# Fitting a minibinder to a Flavobinterium Panacea domain

The target is a Panacea domain-containing protein from Flavobacterium, and the sequence used here may represent just one domain of it.

Target sequence: MTYTPITIATYFLQKEKDNRTITPMKIIKLVYIAQGWYLALKNGNSLISENAEAWKYGPVIPSLYDRFRNWGSSVINEIPNIDTSIIEKDDLEVLDDVWNNYGDKSGIQLSGKTHEPNTPWSKTWEKARETTKKEDLIIPNSLIMQHYQNLLSVK

The starting binder, 68 residues long: MDRLLRRIMRELGLSDSDKDEVLRIMDEIFWNIFVAGSPGGDDYDFDDDDFDEEEFIEEFAEKWDALR

This is the structural model for those sequences.
Amino acid sequence: MTYTPITIATYFLQKEKDNRTITPMKIIKLVYIAQGWYLALKNGNSLISENAEAWKYGPVIPSLYDRFRNWGSSVINEIPNIDTSIIEKDDLEVLDDVWNNYGDKSGIQLSGKTHEPNTPWSKTWEKARETTKKEDLIIPNSLIMQHYQNLLSVK
Amino acid sequence: MDRLLRRIMRELGLSDSDKDEVLRIMDEIFWNIFVAGSPGGDDYDFDDDDFDEEEFIEEFAEKWDALR
Repeated sequence: MTYTPITIATYFLQKEKDNRTITPMKIIKLVYIAQGWYLALKNGNSLISENAEAWKYGPVIPSLYDRFRNWGSSVINEIPNIDTSIIEKDDLEVLDDVWNNYGDKSGIQLSGKTHEPNTPWSKTWEKARETTKKEDLIIPNSLIMQHYQNLLSVK
Repeated sequence: MDRLLRRIMRELGLSDSDKDEVLRIMDEIFWNIFVAGSPGGDDYDFDDDDFDEEEFIEEFAEKWDALR
């Protein structure tokens, strides 16, 4: 099923209700990584209703950047008033696995993985630099899916 | 980034007990770089691609010293 990025972000924020370590950078990267694994595990079906974009210093989900930028590098100390009970059980299994594997990383640690050569980010960024068209900043879900599918087959 | 973290800790003589505070300061510096690299509407500079590790470490050292 497909959800707004803020719905997915709110689910992750609820995971650390008693220990709030999630910054704007961390939540943006967690949702991006969750989209990647979901595309790979669910036959290219999208978890989020928006495309990620390749910004100069990494992939971004613009609505999450806009929503959480006011906290800067500080921990987000507020949980949005969003109903996360609508998330289907099979989709929660993917999100919980993402949290278990990535939830203890900082924003900069998560950014390092998504801002490397030969990633969906780098391929999109290189094309956008050539064309200088802002629509070319959109990271195709097919590139994201392929990247995370390749991680599954290596392991 | 793990390599940059290890480099910072080695160059400043920091231990594993400092790691959480080191990561916190690194997150702050990187967020400012990230915001500066966001599309700003009219004049997105597609050609500015320099992540300067030496400048990052210098800024880290300044912030770390300020906490003492």

The binder's second helix lies across the target's M25, Y65 and I108, and the loop that follows reaches toward the target's W55, K56, W125 and L137. All structures and binding outcomes here are computed predictions, with no experiments behind them. Each variant is made from the running best, initially the starting design.

## The helix face and the loop beyond it

Do W31N, P39Q and D48Y together strengthen, weaken or preserve predicted binding? Binder W31 nestles among the target's P24, M25, Y65 and R69, P39 meets target W55 and L137, and D48 forms a salt bridge with target K56.

They weaken it greatly, by this estimate. No reliable bound arrangement emerges. Losing the broad tryptophan surface is a plausible cause, though the edits cannot be separated.

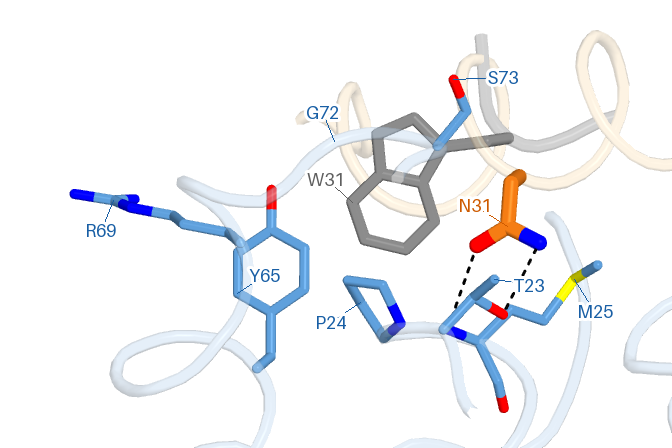
W31N, with the old side chain gray, the new one orange and target residues including M25, Y65 and R69 blue. The close-ups each come from a single predicted structure, whose polar contacts are dashed; the text follows the consensus of the predictions, so the two can differ.

Does Y44I push predicted affinity up or down? The tyrosine touches the target's W125 and L137 and hydrogen-bonds to its K56 backbone.

Neither direction, it seems, so the starting design stays. Isoleucine rests against target K134 and L137, while binder D45 gains a salt bridge to target K56, perhaps offsetting the lost hydrogen bond.

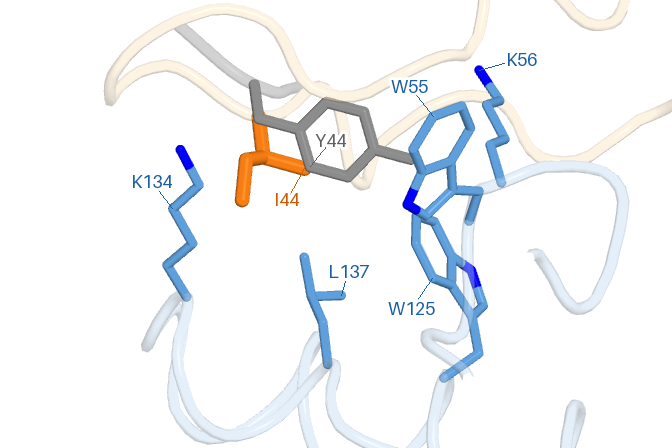
Y44I beside target K56, W125, K134 and L137.

Is the variant with M26V and F30L predicted to be the better binder? Both original residues touch target I108, and F30 also reaches target M25 and S111.

No, predicted worse. Both replacements contact only I108, and binder D27 loses its hydrogen bond to that residue's backbone. The smaller side chains probably fill this hydrophobic patch less well.

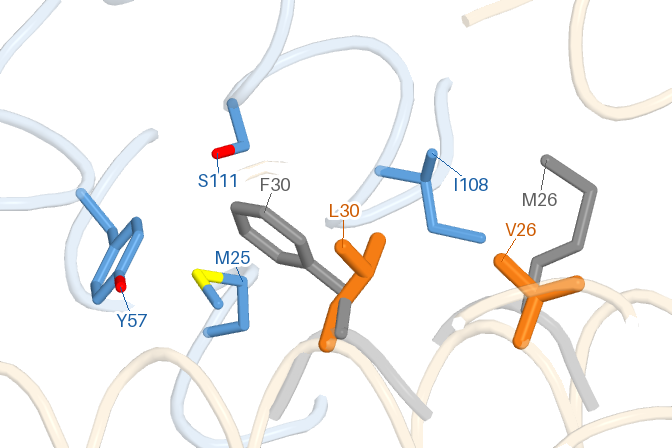
F30L and M26V near target M25, Y57, I108 and S111.

Is modelled binding gained or reduced with S38L, P39F and F46L? Binder S38 and P39 lean on target W55, while F46 sits among target W125, A128, R129, T132 and L137.

Sharply reduced, with no convincing complex predicted. Extra bulk may crowd W55, or leucine may underfill the space the ring occupied.

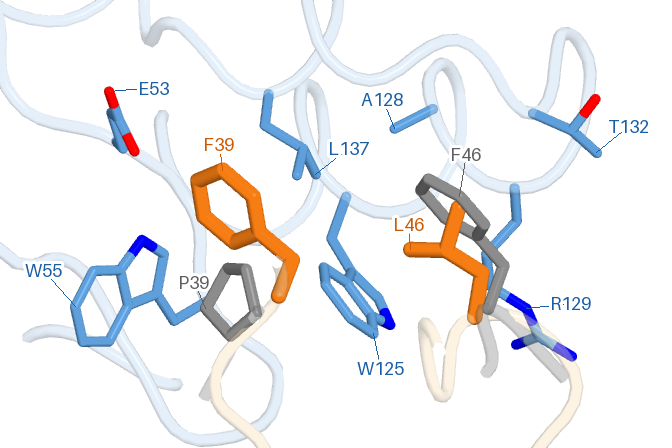
F46L and P39F with target W55, W125, R129 and L137.

## Polar positions along the helix

What is D27E likely to do to binding? The aspartate touches target I108 and hydrogen-bonds to its backbone.

Likely enhance it, the prediction says, and this becomes the running best. Glutamate hydrogen-bonds to target T23 and the backbones of G107 and I108. Its extra methylene probably brings the carboxylate within better reach of the start of a target helix, where exposed backbone NH groups welcome a negative charge.

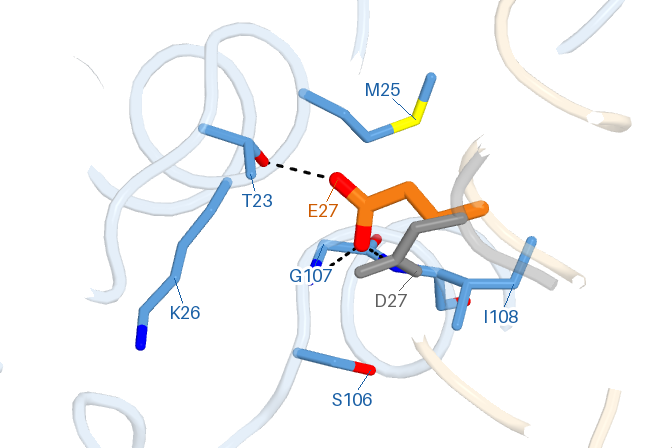
D27E beside target T23, G107 and I108.

How does S17A affect recognition of the target? This serine has no lasting contact across the interface.

Predicted recognition looks essentially the same, and the edit is not kept. Alanine makes no lasting contact either, which probably explains the indifference.

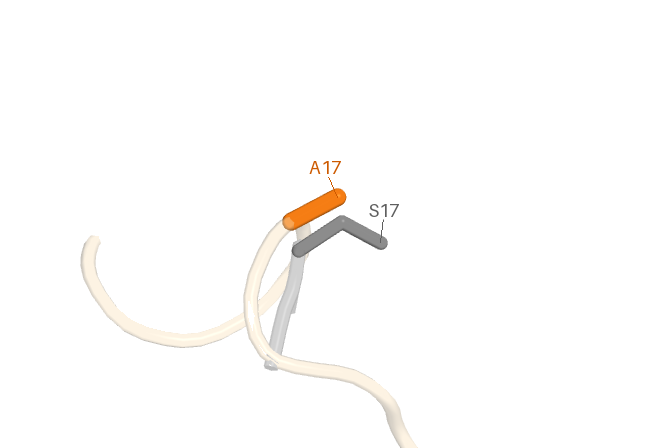
S17A, with no target residue close enough to draw.

Does E28Q strengthen, weaken or preserve predicted binding? The glutamate lies against target S73.

It preserves it, by this estimate, and the running best is unchanged. Glutamine only grazes S73, suggesting that neither this contact nor the charge matters much.

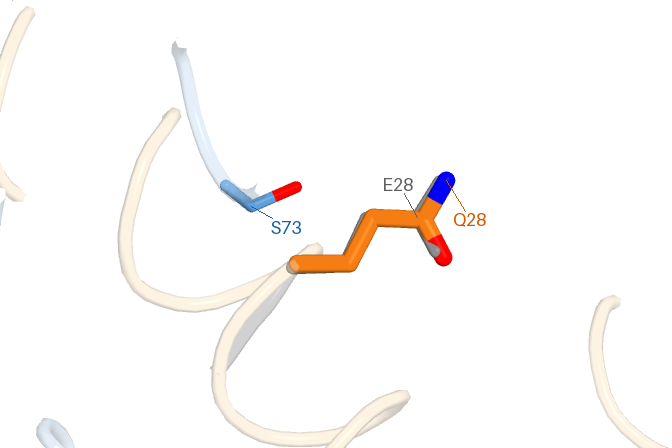
E28Q next to target S73.

## The loop against the target's tryptophans

Do E28Q, D45T and F46W push predicted affinity up or down? Binder E28 touches target S73, D45 has no regular partner, and F46 occupies the pocket around target W125, R129 and L137.

Up, and all three edits carry forward. T45 hydrogen-bonds to target K56, and W46 keeps the backbone hydrogen bond to target R129, although binder Y44 loses contacts. Since E28Q alone changes little, the gain plausibly comes from the larger ring, the threonine or both.

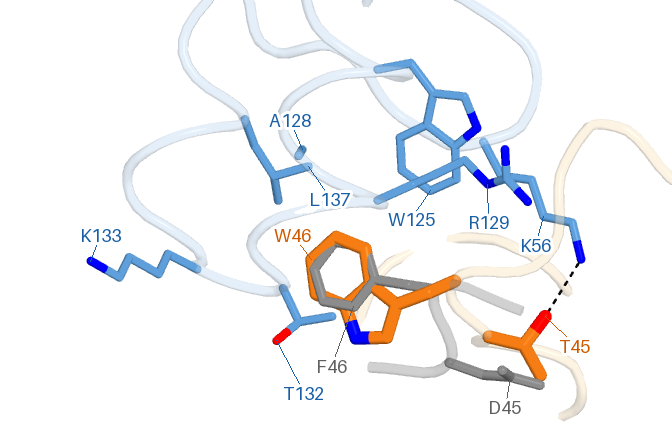
F46W and D45T with target K56, W125, R129 and L137.

Is the variant with S38A and F51I predicted to bind better? S38 touches target W55 and hydrogen-bonds to target Y65, while F51 has no persistent target contact.

Yes, predicted better, making it the running best. A38 stays against W55, I51 reaches target Y57, and binder D43 gains a backbone hydrogen bond to target K56. The serine's hydrogen bond appears dispensable, but either edit could be responsible for the gain.

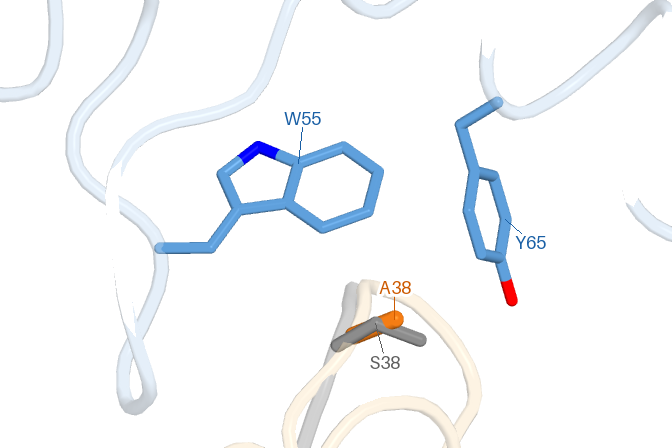
S38A beside target W55 and Y65.

## Around the target's M25, K56 and Y57

Is modelled binding gained or reduced with E27S, Q28V and F34K? E27 hydrogen-bonds to target T23, G107 and I108, Q28 touches target S73, and F34 sits among target M25, W55, Y57, V60 and Y65.

Greatly reduced, and the binder can no longer be placed with confidence. Serine is probably too short to replace glutamate, and burying a charged lysine among hydrophobic groups is usually costly.

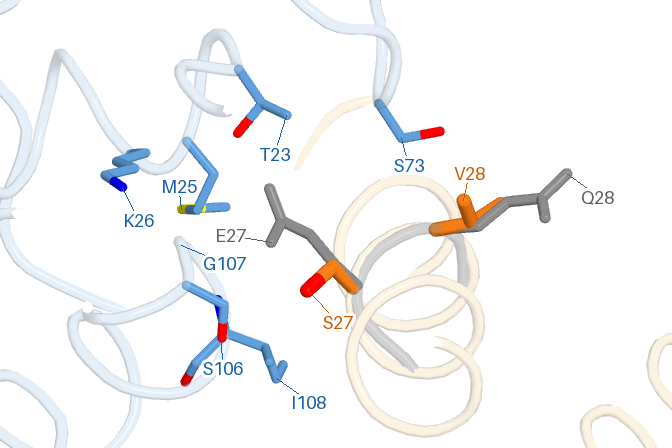
E27S and Q28V, laid onto the earlier design's pose, near target T23, S73, G107 and I108.

What are D43T, D48N and D49P likely to do to binding? D43 forms a salt bridge with target K56 and a hydrogen bond with target Y57. D48 now only brushes the target, while D49 touches target K56, Y57 and W121 and hydrogen-bonds to H115.

Likely diminish it, according to the prediction. T43 keeps only a backbone hydrogen bond to K56, N48 remains peripheral, and P49 gains target W125 but loses Y57 and H115. Giving up the polar contacts of D43 and D49 may explain the decline.

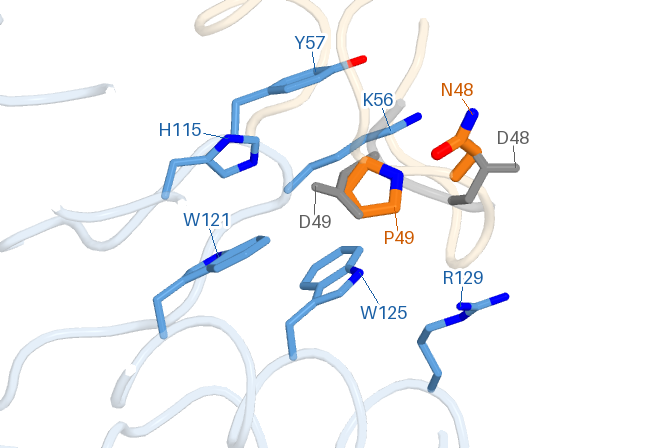
D49P and D48N near target K56, Y57, H115 and W121.

How do I33F, F34Q and D43Q affect recognition? I33 touches target Y57, F34 fills the hydrophobic patch around target M25, W55 and V60, and D43 pairs with target K56.

Predicted recognition suffers. F33 and Q34 contact only Y57, and Q43 retains hydrogen bonds but cannot form the salt bridge. Vacating the patch is a likely cost, though the lost charge could also contribute.

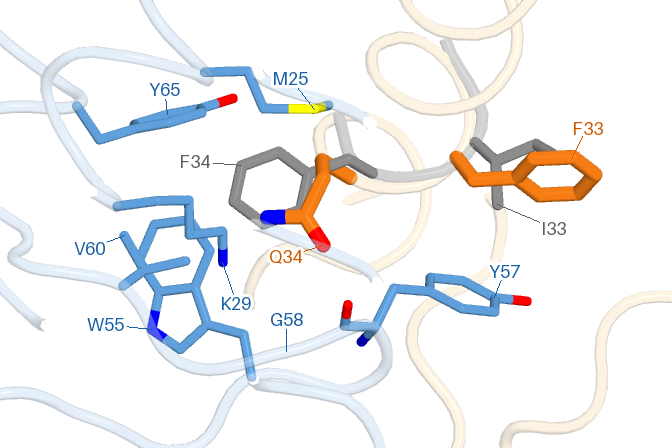
F34Q and I33F with target M25, W55, Y57, V60 and Y65.

Do F30Y and D47S strengthen, weaken or preserve predicted binding? F30 rests against target M25, Y57 and I108, while D47 skims target K56, W125 and R129.

They weaken it, by this estimate. Y30 hydrogen-bonds to target S111 and the Y57 backbone, and S47 to target K56, but binder D49 loses its hold on target Y57 and H115. The new bonds may not repay that disturbance or the cost of burying a hydroxyl.

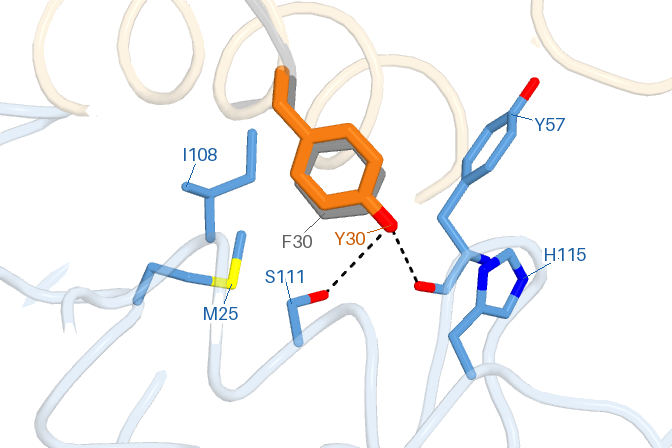
F30Y among target M25, Y57, I108, S111 and H115.

## The loop beside the target's K134

Do G41S, Y44F and D48P push predicted affinity up or down? G41 has no stable target contact, Y44 grazes target K134 and L137, and D48 brushes target K56 and R129.

Up, and this variant becomes the running best. F44 settles against target W125 and K134, P48 meets R129, and S41 still has no partner. Binder P39 gains a backbone hydrogen bond to K134, although D43 lets go of K56. The loop seems better seated, perhaps stiffened by proline, but no single edit can take the credit.

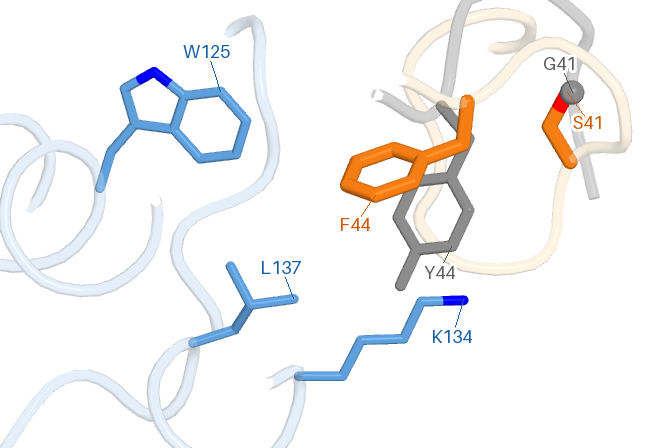
Y44F and G41S with target W125, K134 and L137.

## The helix beside the target's I108

Is the L23P variant predicted to be the better binder? The leucine contacts target I108 and Q109.

No, predicted worse. Proline makes only glancing contact with target S106 and I108. It lacks leucine's reach and, having no backbone NH, may also distort the helix.

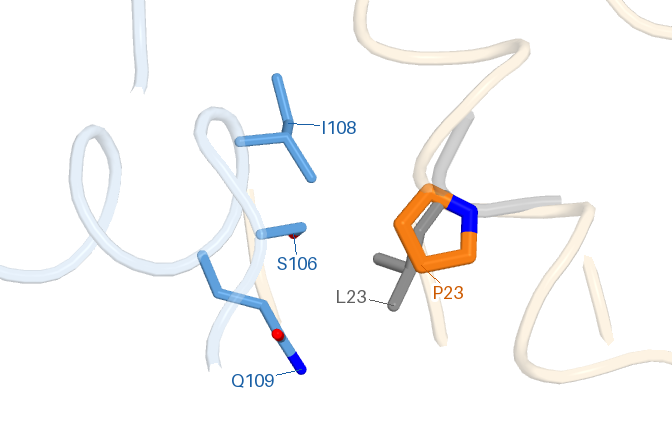
L23P near target S106, I108 and Q109.

Is modelled binding gained or reduced with E27M? The glutamate hydrogen-bonds to target T23 and the G107 and I108 backbones.

Reduced, by a wide margin. Methionine touches I108 but makes none of those bonds, and binder M1 and L23 lose contacts too. Length alone appears insufficient without the carboxylate.

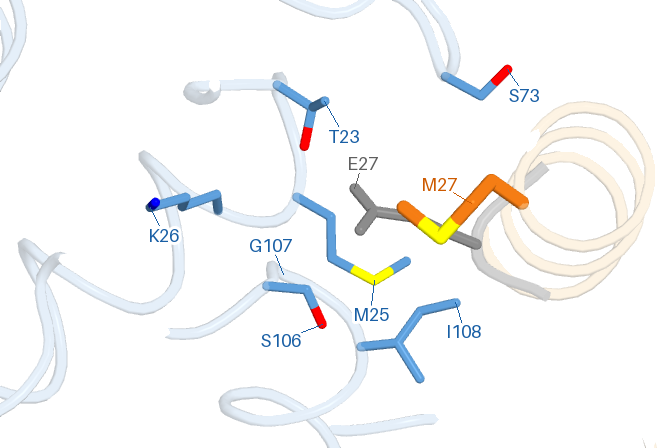
E27M beside target T23, G107 and I108.

What is E27Y likely to do to binding? It replaces the same glutamate, held by target T23, G107 and I108.

Likely diminish it severely, with no dependable binding mode predicted. Tyrosine can hydrogen-bond, but its bulky, neutral ring probably cannot reproduce the carboxylate's fit.

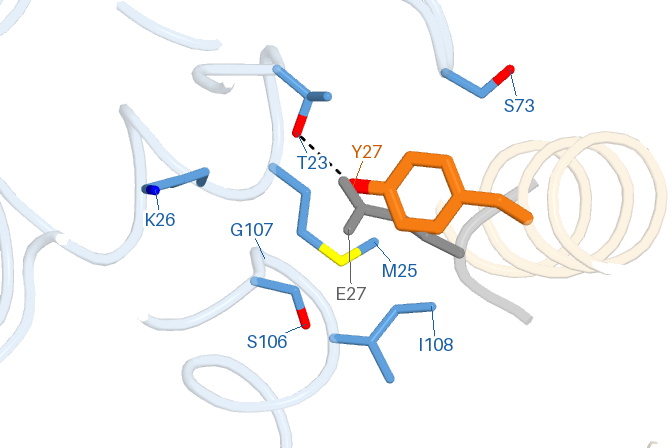
E27Y beside target T23, G107 and I108.

How do F30W, V35G and G37F affect recognition? F30 contacts target M25, Y57 and I108, V35 leans on target Y65, and G37 just reaches target K56 and Y57.

Predicted recognition suffers badly. W30 gains target H115 and a hydrogen bond to S111 but leaves M25, G35 nearly loses Y65, and F37 presses against K56 and Y57. These contacts alone don't explain so large a drop. Glycine may destabilize the helix while the larger rings crowd it.

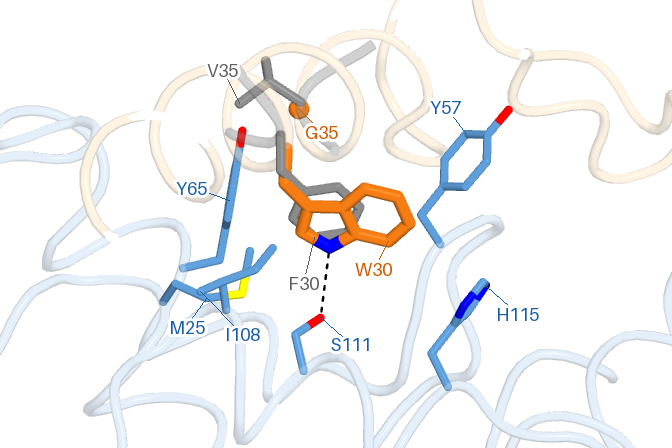
F30W and V35G with target M25, Y57, Y65, S111 and H115.

## The whole interface

The best design overall carries D27E, E28Q, S38A, G41S, Y44F, D45T, F46W, D48P and F51I. It is predicted to bind far better than the start, with a confidently modelled interface.

Its sequence: MDRLLRRIMRELGLSDSDKDEVLRIMEQIFWNIFVAGAPGSDDFTWDPDDIDEEEFIEEFAEKWDALR

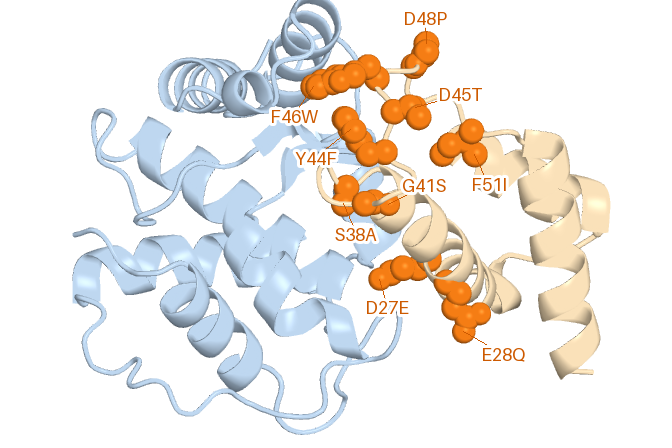
The final complex, with the target pale blue, the binder pale orange and side chains that differ from the start shown as orange spheres.

On the binder's helix, the predictions most clearly favor glutamate at position 27, reaching target T23 and the G107 and I108 backbones. They also favor leucine over proline at 23. Binder F30, W31 and F34 form an aromatic face around target M25, and every variant that alters this face fares worse, although each includes other edits.

In the loop, the favored combinations put small A38 and P39 against target W55, aromatic F44 and W46 by target W125 and K134, P48 against target R129, and hydrophobic I51 on target Y57. Binder T45 and D49 supply hydrogen bonds to target K56 and H115, respectively. These preferences come from grouped edits and are less certain individually.

The predictions argue against replacing the carboxylate at 27, resizing the helix's aromatics or making them polar, and introducing proline or glycine along its contact face. They favor new hydrogen bonds where the surrounding hydrophobic fit survives.